Interviewer: The target is a putative TetR family transcriptional regulator from Erythrobacteraceae: MTKTEALPRRESNKAKNRAAILEAALAKFGEKSVNTTTMDEIAEQAKISRATLFNYFPSKADIVGAIIEQMDDGFIAQMDRFAGFDLPVGPRVEEFFRAHARDLETRWCRFRPMVGITVQGWDEEVGAKRIQRLNAAFMRLVHDAPEGERLALAEVLTGTYVGIVHNWRYESGYALEDRLAAAARLVTKSL

The starting minibinder is: SAFADPRRYALSAIRLGIEHPEDPDAIRLAVFAIERLAEIGEADSEEEERFYSRLRSLARDASRILREGAEEGDEAEATERVVALFVEELRELS

The two are predicted to dock like this:
């Protein structure tokens, strides 16, 4: 019967509480800002005690880091799916950017406050690991690009993505899908 | 055209949906790919017109099933129905 059992109840409740904390934090960050939101406000929103919140996350910086990791996980999963599509590199990157832009505008719109934010309390090592992880994912997306150009292309794509979603974060009515698609075409033009 | 080999792309999108029937995100991405092909593909022959016509129908039906499943709380069943459409379409395109 082990195959049909869910996670143990203790672990299932822990995962539910962790997810509820992250969603509560996202809601408060969208309502106010990361800087002005307090741990007490997050705990109240998540309907848990302050002590319980600190057992899951010692600081607001830890919560922000976990949210960014969740956002990056979804981003990378999409790239890995598109890496398997039977498309040349240029069109593959463009179509991935369009699909991702639509998710940012719809089912991932709650992550908008996190885009382009400098995380107070992040050290240099955490930032470096994140960049390495994103570059590696773009390397897989463009796996069939010329070997001598693949790393540079991945790094340019990472920077391009970060720059364009930063514009989207701060401009109402920004045409994210079209702008990401155009950037993809520009960056991959000579391939 | 924007897609050098639209049949190969369509097949890879359909295979993604069939091979990951438990992954709603994979299903959504497969439907997205087929919608894009159907929207911007250009037919140069009667055979290609039939191909794009089939893709438009598939995209329309799959999107409707997923939307209705979300509205009615039957998302798992909707995903299974879309996978069934993909299996049938793979047969027709092969």
């Amino acid at each position: 019967m082990t195959k049909t059992e869910a996670l143990p109840r203790r672990e299932s409740n822990k995962a539910k509480n962790r997810a509820a904390i992250l969603e509560a934090a996202l809601a408060k960050f969208g309502e106010k800002s990361v800087n002005t939101t307090t741990m007490d406000e997050i705990a109240e929103q998540a309907k848990i005690s302050r002590a319980t919140l600190f057992n899951y996350f010692p600081s607001k910086a830890d919560i922000v880091g976990a949210i960014i990791e969740q956002m990056d996980d979804g981003f990378i999963a999409q790239m890995d799916r598109f890496a398997g599509f039977d498309l040349p590199v240029g069109p593959r990157v463009e179509e991935f950017f369009r699909a991702h832009a639509r998710d940012l505008e719809t089912r991932w719109c709650r992550f908008r406050p996190m885009v382009g934010i400098t995380v107070q309390g992040w050290d240099e090592e955490v930032g470096a690991k994140r960049i390495q992880r994103l570059n590696a994912a773009f390397m897989r997306l463009v796996h069939d690009a010329p070997e001598g150009e693949r790393l540079a292309l991945a790094e340019v794509l990472t920077g391009t993505y970060v720059g364009i979603v930063h514009n989207w974060r701060y401009e109402s009515g920004y045409a994210l899908e079209d702008r990401l698609a155009a950037a993809a075409r520009l960056v991959t033009k000579s391939l | 055209s924007a897609f050098a080999d639209p049949r190969r792309y369509a097949l890879s999108a359909i295979r993604l949906g069939i091979e990951h029937p438990e992954d709603p995100d994979a299903i959504r991405l497969a439907v997205f790919a087929i919608e894009r092909l159907a929207e911007i593909g250009e037919a140069d022959s009667e055979e290609e017109e039939r191909f794009y016509s089939r893709l438009r129908s598939l995209a329309r039906d799959a999107s409707r099933i997923l939307r209705e499943g979300a509205e009615e709380g039957d998302e798992a069943e909707a995903t299974e129905r879309v996978v069934a459409l993909f299996v049938e379409e793979l047969r027709e395109l092969s």

Designer: Every structure and binding outcome here comes from computation, and none from measurement.

Interviewer: The first step is P6A/L29I/R64E/I65E. Of these binder residues, only L29 steadily touches the target, at Q78, R81 and F82. Does binding survive intact?

Designer: No, predicted binding weakens sharply, with no reliable pose. Isoleucine's branching may fit poorly, or I65E may destabilize the fold.

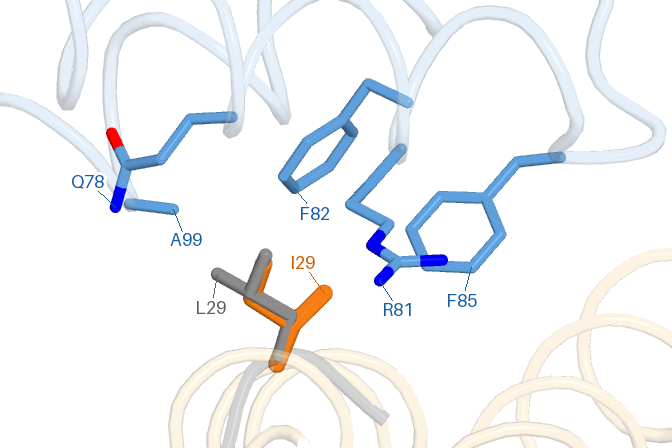
L29I overlaid on the earlier pose, with the old side chain gray, the new one orange, and target Q78, R81, F82 and F85 blue. Each close-up shows one of several predicted models, with close polar atoms joined by dashes; some don't hold up in repeat predictions, and the text doesn't count them.

Interviewer: Binder F3 rests against target L87 and E95, while R28 forms a salt bridge with target D103. Is F3Y/R28P stronger or weaker than the running best?

Designer: Much weaker in the prediction, and its placement is uncertain. Proline may disrupt the binder's second helix.

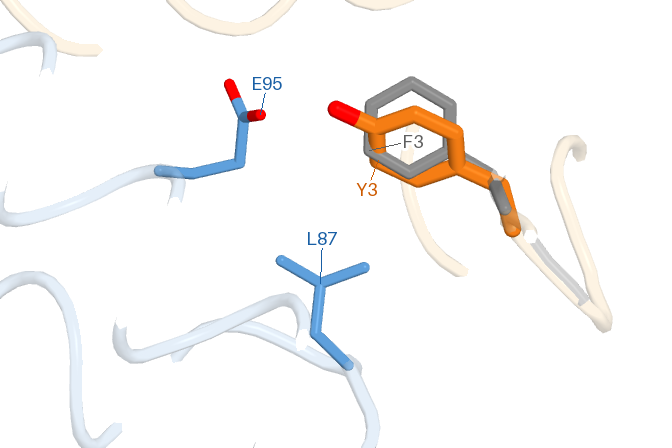
F3Y overlaid on the earlier pose, beside target L87 and E95.

Interviewer: In the first helix, Y9 touches target F85 and L87, and L16 touches target R81 and F85. Your verdict on Y9I/L16A: tighter, looser or the same?

Designer: Far looser, as modelled, with no dependable pose. Both side chains shrink, possibly uncovering F85.

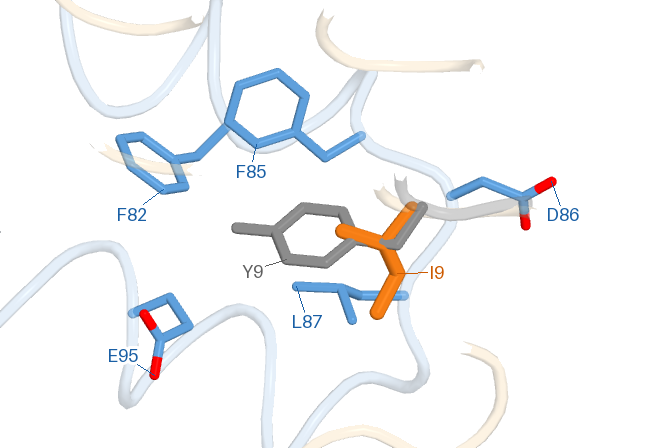
Y9I overlaid on the earlier pose, near target F85, D86 and L87.

Interviewer: Binder R8 pairs with target D86, and A33 lies against target F85. Should I expect R8L/A33H to boost binding?

Designer: No, expect a steep decline. No clear pose emerges, but leucine cannot keep the salt bridge, and histidine may crowd F85.

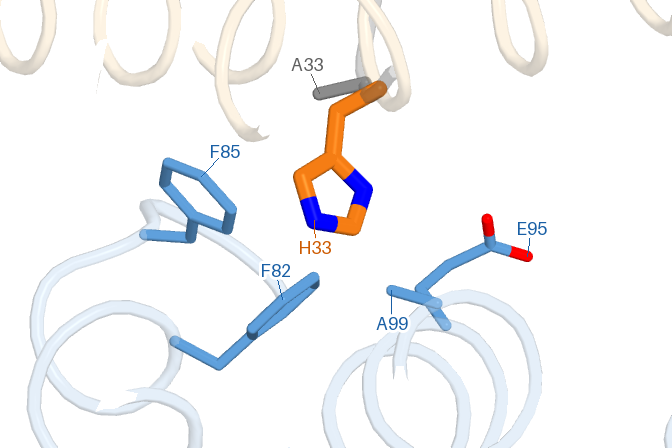
A33H overlaid on the earlier pose, near target F82 and F85.

Interviewer: Binder A13 grazes target F85, while R36 pairs with target E95 and touches R98. Would A13D/R36Y keep, gain or lose binding?

Designer: It likely loses a great deal, and docks unreliably. Putting a charge beside F85 and removing a salt bridge could each hurt.

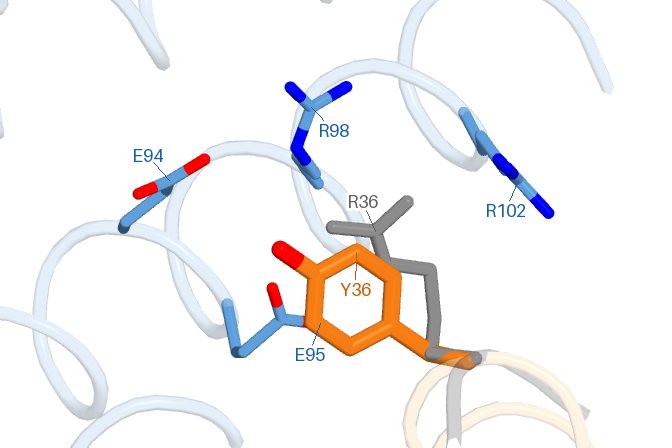
R36Y overlaid on the earlier pose, near target E94, E95 and R98.

Interviewer: The binder's loop residue D23 pairs with target R81, which L29 also touches. Does D23K/L29H improve recognition?

Designer: No, predicted recognition worsens greatly, leaving the contacts uncertain. Lysine may repel R81, though histidine could share the blame.

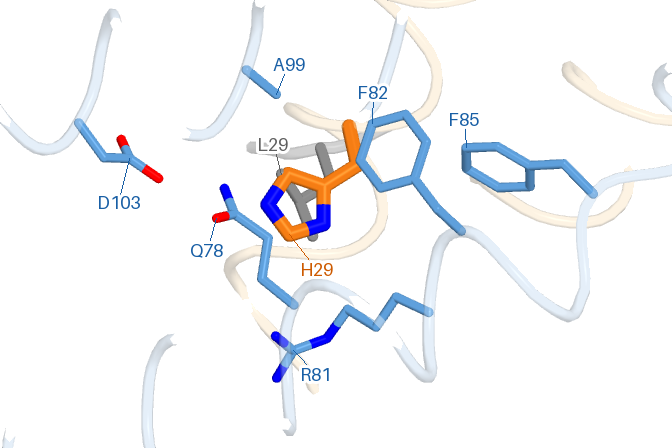
L29H among target Q78, R81, F82 and F85.

Interviewer: F3R/S12V changes the ring against target L87 and the serine that hydrogen-bonds to target D86's backbone. Does binding survive?

Designer: No, it is predicted to weaken severely, without a settled pose. Valine lacks the bonding hydroxyl, and arginine probably suits L87 poorly.

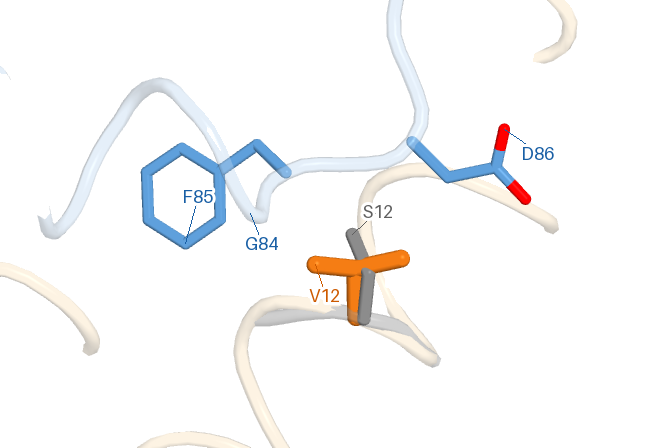
S12V overlaid on the earlier pose, beside target G84, F85 and D86.

Interviewer: Binder D23 and R28 pair with target R81 and D103, respectively. Is D23E/R28N stronger or weaker than the running best?

Designer: Far weaker by prediction, with no trustworthy placement. Asparagine drops a charge, and glutamate's extra length may misalign the other pair.

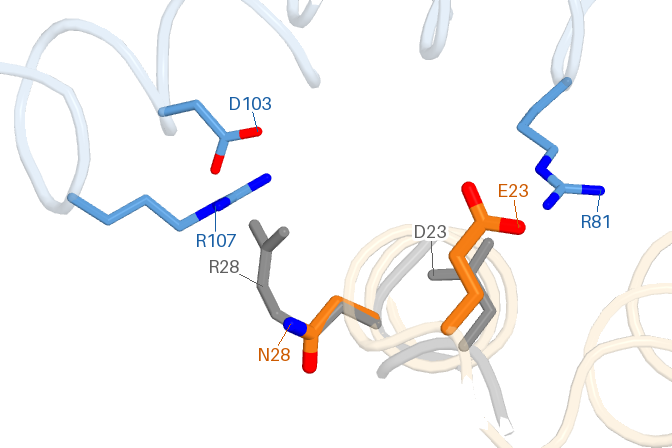
D23E/R28N overlaid on the earlier pose, with target R81, D103 and R107.

Interviewer: R8L/D23N/D25E/R28E alters salt bridges to target D86, R81, R107 and D103, respectively. Tighter, looser or the same?

Designer: Much looser, as computed, and the pose is unresolved. Three of those pairs lose their charge complementarity, a plausible cause.

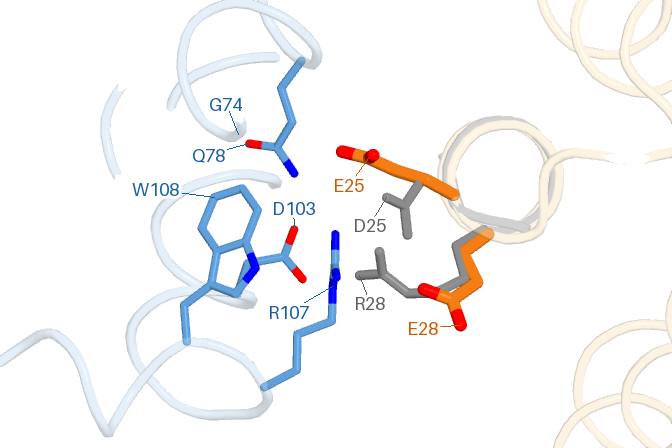
D25E/R28E overlaid on the earlier pose, near target Q78, D103 and R107.

Interviewer: Binder D25 pairs with target R107, and L29 sits against target Q78, R81 and F82. Should D25W/L29T boost binding?

Designer: No, expect a decline. Tryptophan reaches target G74, A77, Q78 and W108, and threonine meets R81, F82 and F85. That apparently fails to repay losing the R107 bridge and binder S12's hydrogen bond.

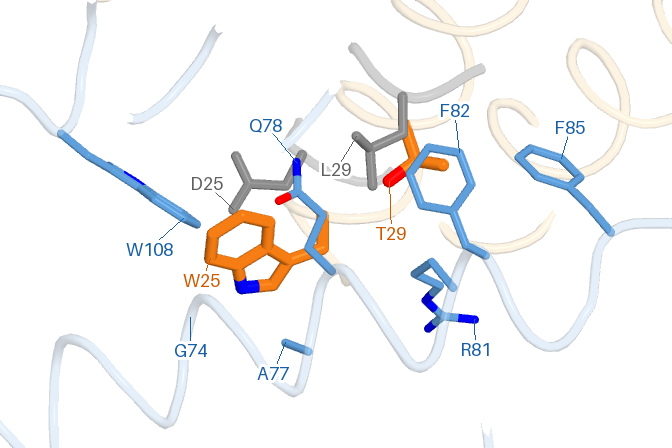
D25W/L29T with target Q78, R81, F82, F85 and W108.

Interviewer: Binder A26 touches target R81, and R36 pairs with target E95. Would A26V/R36H keep, gain or lose binding?

Designer: Likely lose it. Valine still touches R81, but histidine offers E95 a hydrogen bond in place of a salt bridge, perhaps a poorer trade. Binder S12 and A33 also leave target F85.

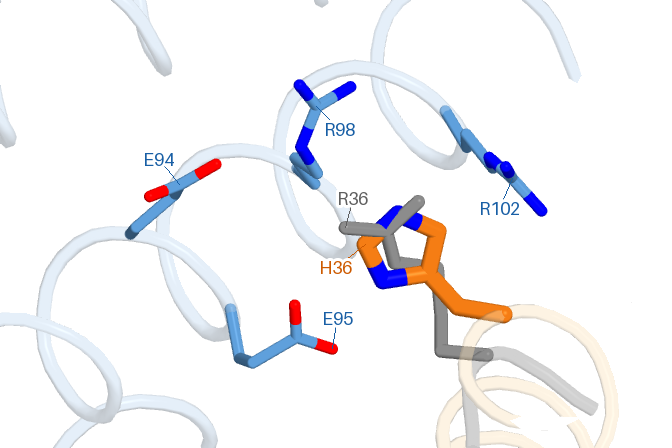
R36H beside target E94, E95, R98 and R102.

Interviewer: Still on the starting design, Y9 covers target F85 and L87, and L29 meets target Q78, R81 and F82. Does Y9A/L29D improve recognition?

Designer: Yes, predicted recognition improves, making this the running best. D29 hydrogen-bonds to Q78 and forms a salt bridge with R81, which may outweigh its nearness to target D103. The pose shifts: binder A9 touches target D86, R8 lets go of it, and A13 and A30 settle against target F85. Neither substitution can be credited alone.

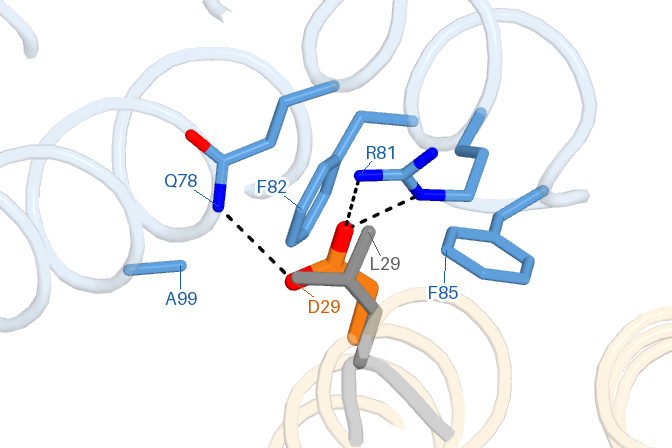
L29D among target Q78, R81, F82 and F85.

Interviewer: L16V/D29N changes that aspartate and the leucine now against target G84 and F85. Does binding survive intact?

Designer: No, modelled binding falls steeply, with no convincing pose. Asparagine lacks the charge for target R81, and valine may not reach F85.

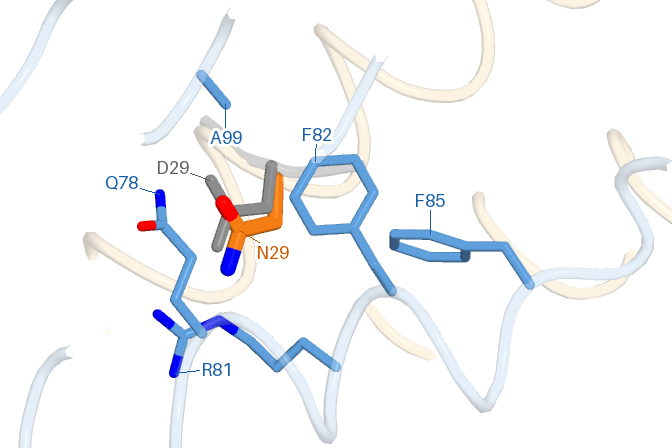
D29N overlaid on the earlier pose, near target Q78, R81 and F82.

Interviewer: L16A/D29I replaces the same partners of target F85 and R81. Stronger or weaker than the running best?

Designer: Much weaker in the prediction, with uncertain contacts. Isoleucine cannot make aspartate's polar bonds, and alanine probably covers less of F85.

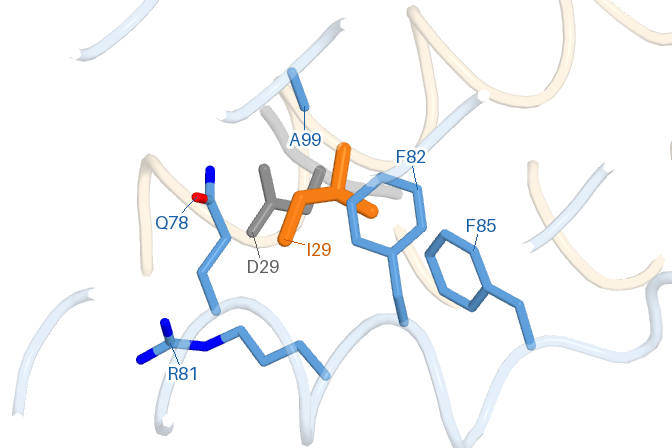
D29I among target Q78, R81, F82 and F85.

Interviewer: Binder A26 now only brushes target R81, while R36 pairs with target E94 and E95. Your verdict on A26L/R36E?

Designer: Looser, as predicted. Leucine touches target R81 and F85. Glutamate keeps arginine's contact with target L87, P91 and E95, but E94 and E95 probably repel it.

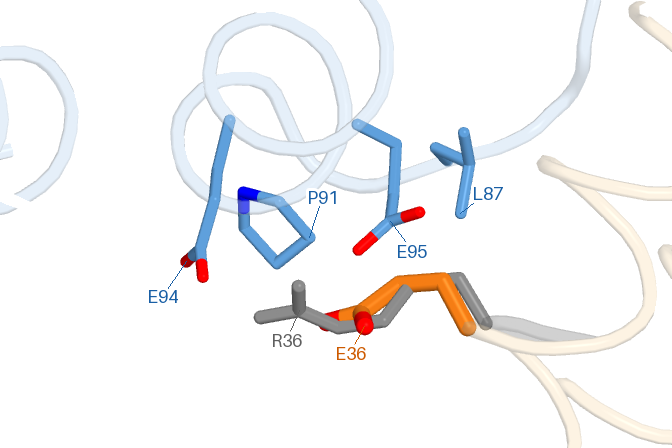
R36E beside target L87, P91, E94 and E95.

Interviewer: Neither D5 in the first helix nor the binder's own R81 in the fourth steadily touches the target. Should I expect D5E/R81E to boost binding?

Designer: Yes, a boost is likely, and both join the running best. Neither glutamate makes a steady contact. Binder R8 regains its bridge to target D86 and A9 reaches target L87, while some contact with target G84 and F85 goes. Any effect seems indirect.

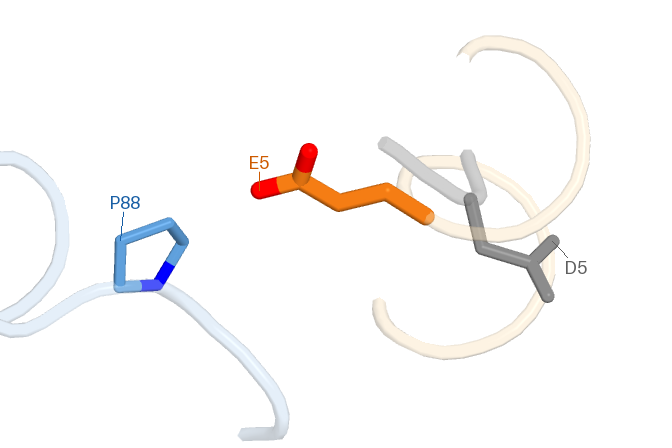
D5E near target P88, with the old binder overlaid on the new pose.

Interviewer: P6 and A10 in the first helix, and E46 and E72 in the third, also lack steady target contacts. Does P6A/A10L/E46D/E72A improve recognition?

Designer: Yes, computed recognition improves, and all four are kept, though they stay off the interface. Binder A30 returns to target F85, and R36 engages target L87 and E94, while R8, A9 and S12 lose contacts around target D86 and L87. The first helix may be stabilized, but the contacts don't establish why.

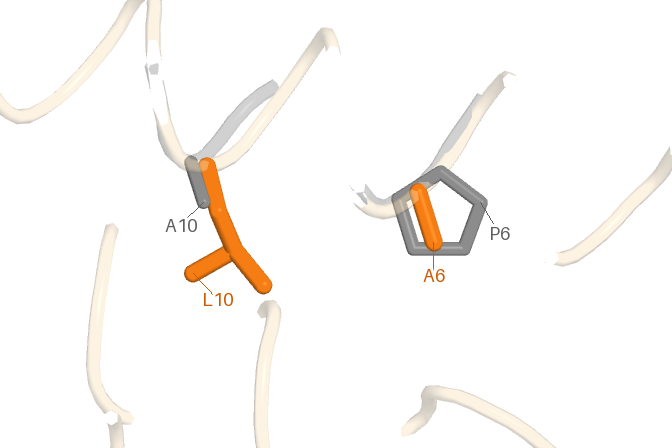
P6A/A10L with the old binder overlaid on the new pose and no target residue close enough to draw.

Interviewer: Which design is best overall?

Designer: The one carrying D5E/P6A/Y9A/A10L/L29D/E46D/E72A/R81E, predicted to bind far better than the start: SAFAEARRALLSAIRLGIEHPEDPDAIRDAVFAIERLAEIGEADSDEEERFYSRLRSLARDASRILREGAEAGDEAEATEEVVALFVEELRELS

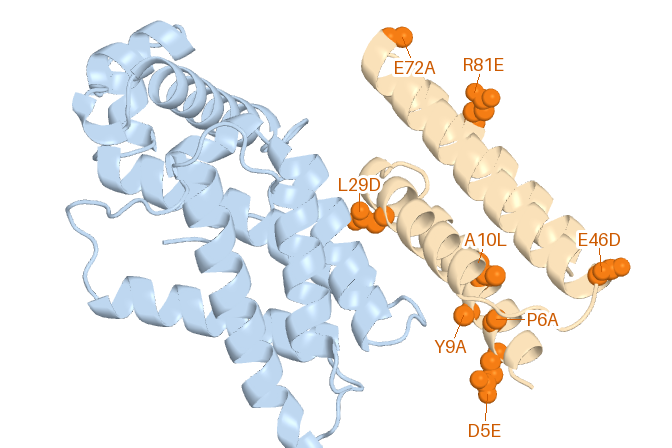
The final complex, with the target pale blue, the binder pale orange and the changed side chains as orange spheres.

Interviewer: What does this target want from a binder?

Designer: The predictions favor a nonpolar center flanked by matched charges, supplied mostly by the second helix. Small A13, A30 and A33 join L16 around target F85. Aromatic F32 lies against target F82, R98, A99 and R102, while binder L37 and I40 cover target L87 and P88, though those three binder positions are never varied.

Around that center, they favor aspartate at 29 for target Q78 and R81, aspartate at 25 for target R107, and arginine at 36 for target E94 and E95. Changes away from the interface can help too.

They disfavor shrinking L16, putting charge at 13 or bulk at 33, introducing proline at 28, and giving up those salt bridges. Since every step combines substitutions, each single-position preference remains an inference.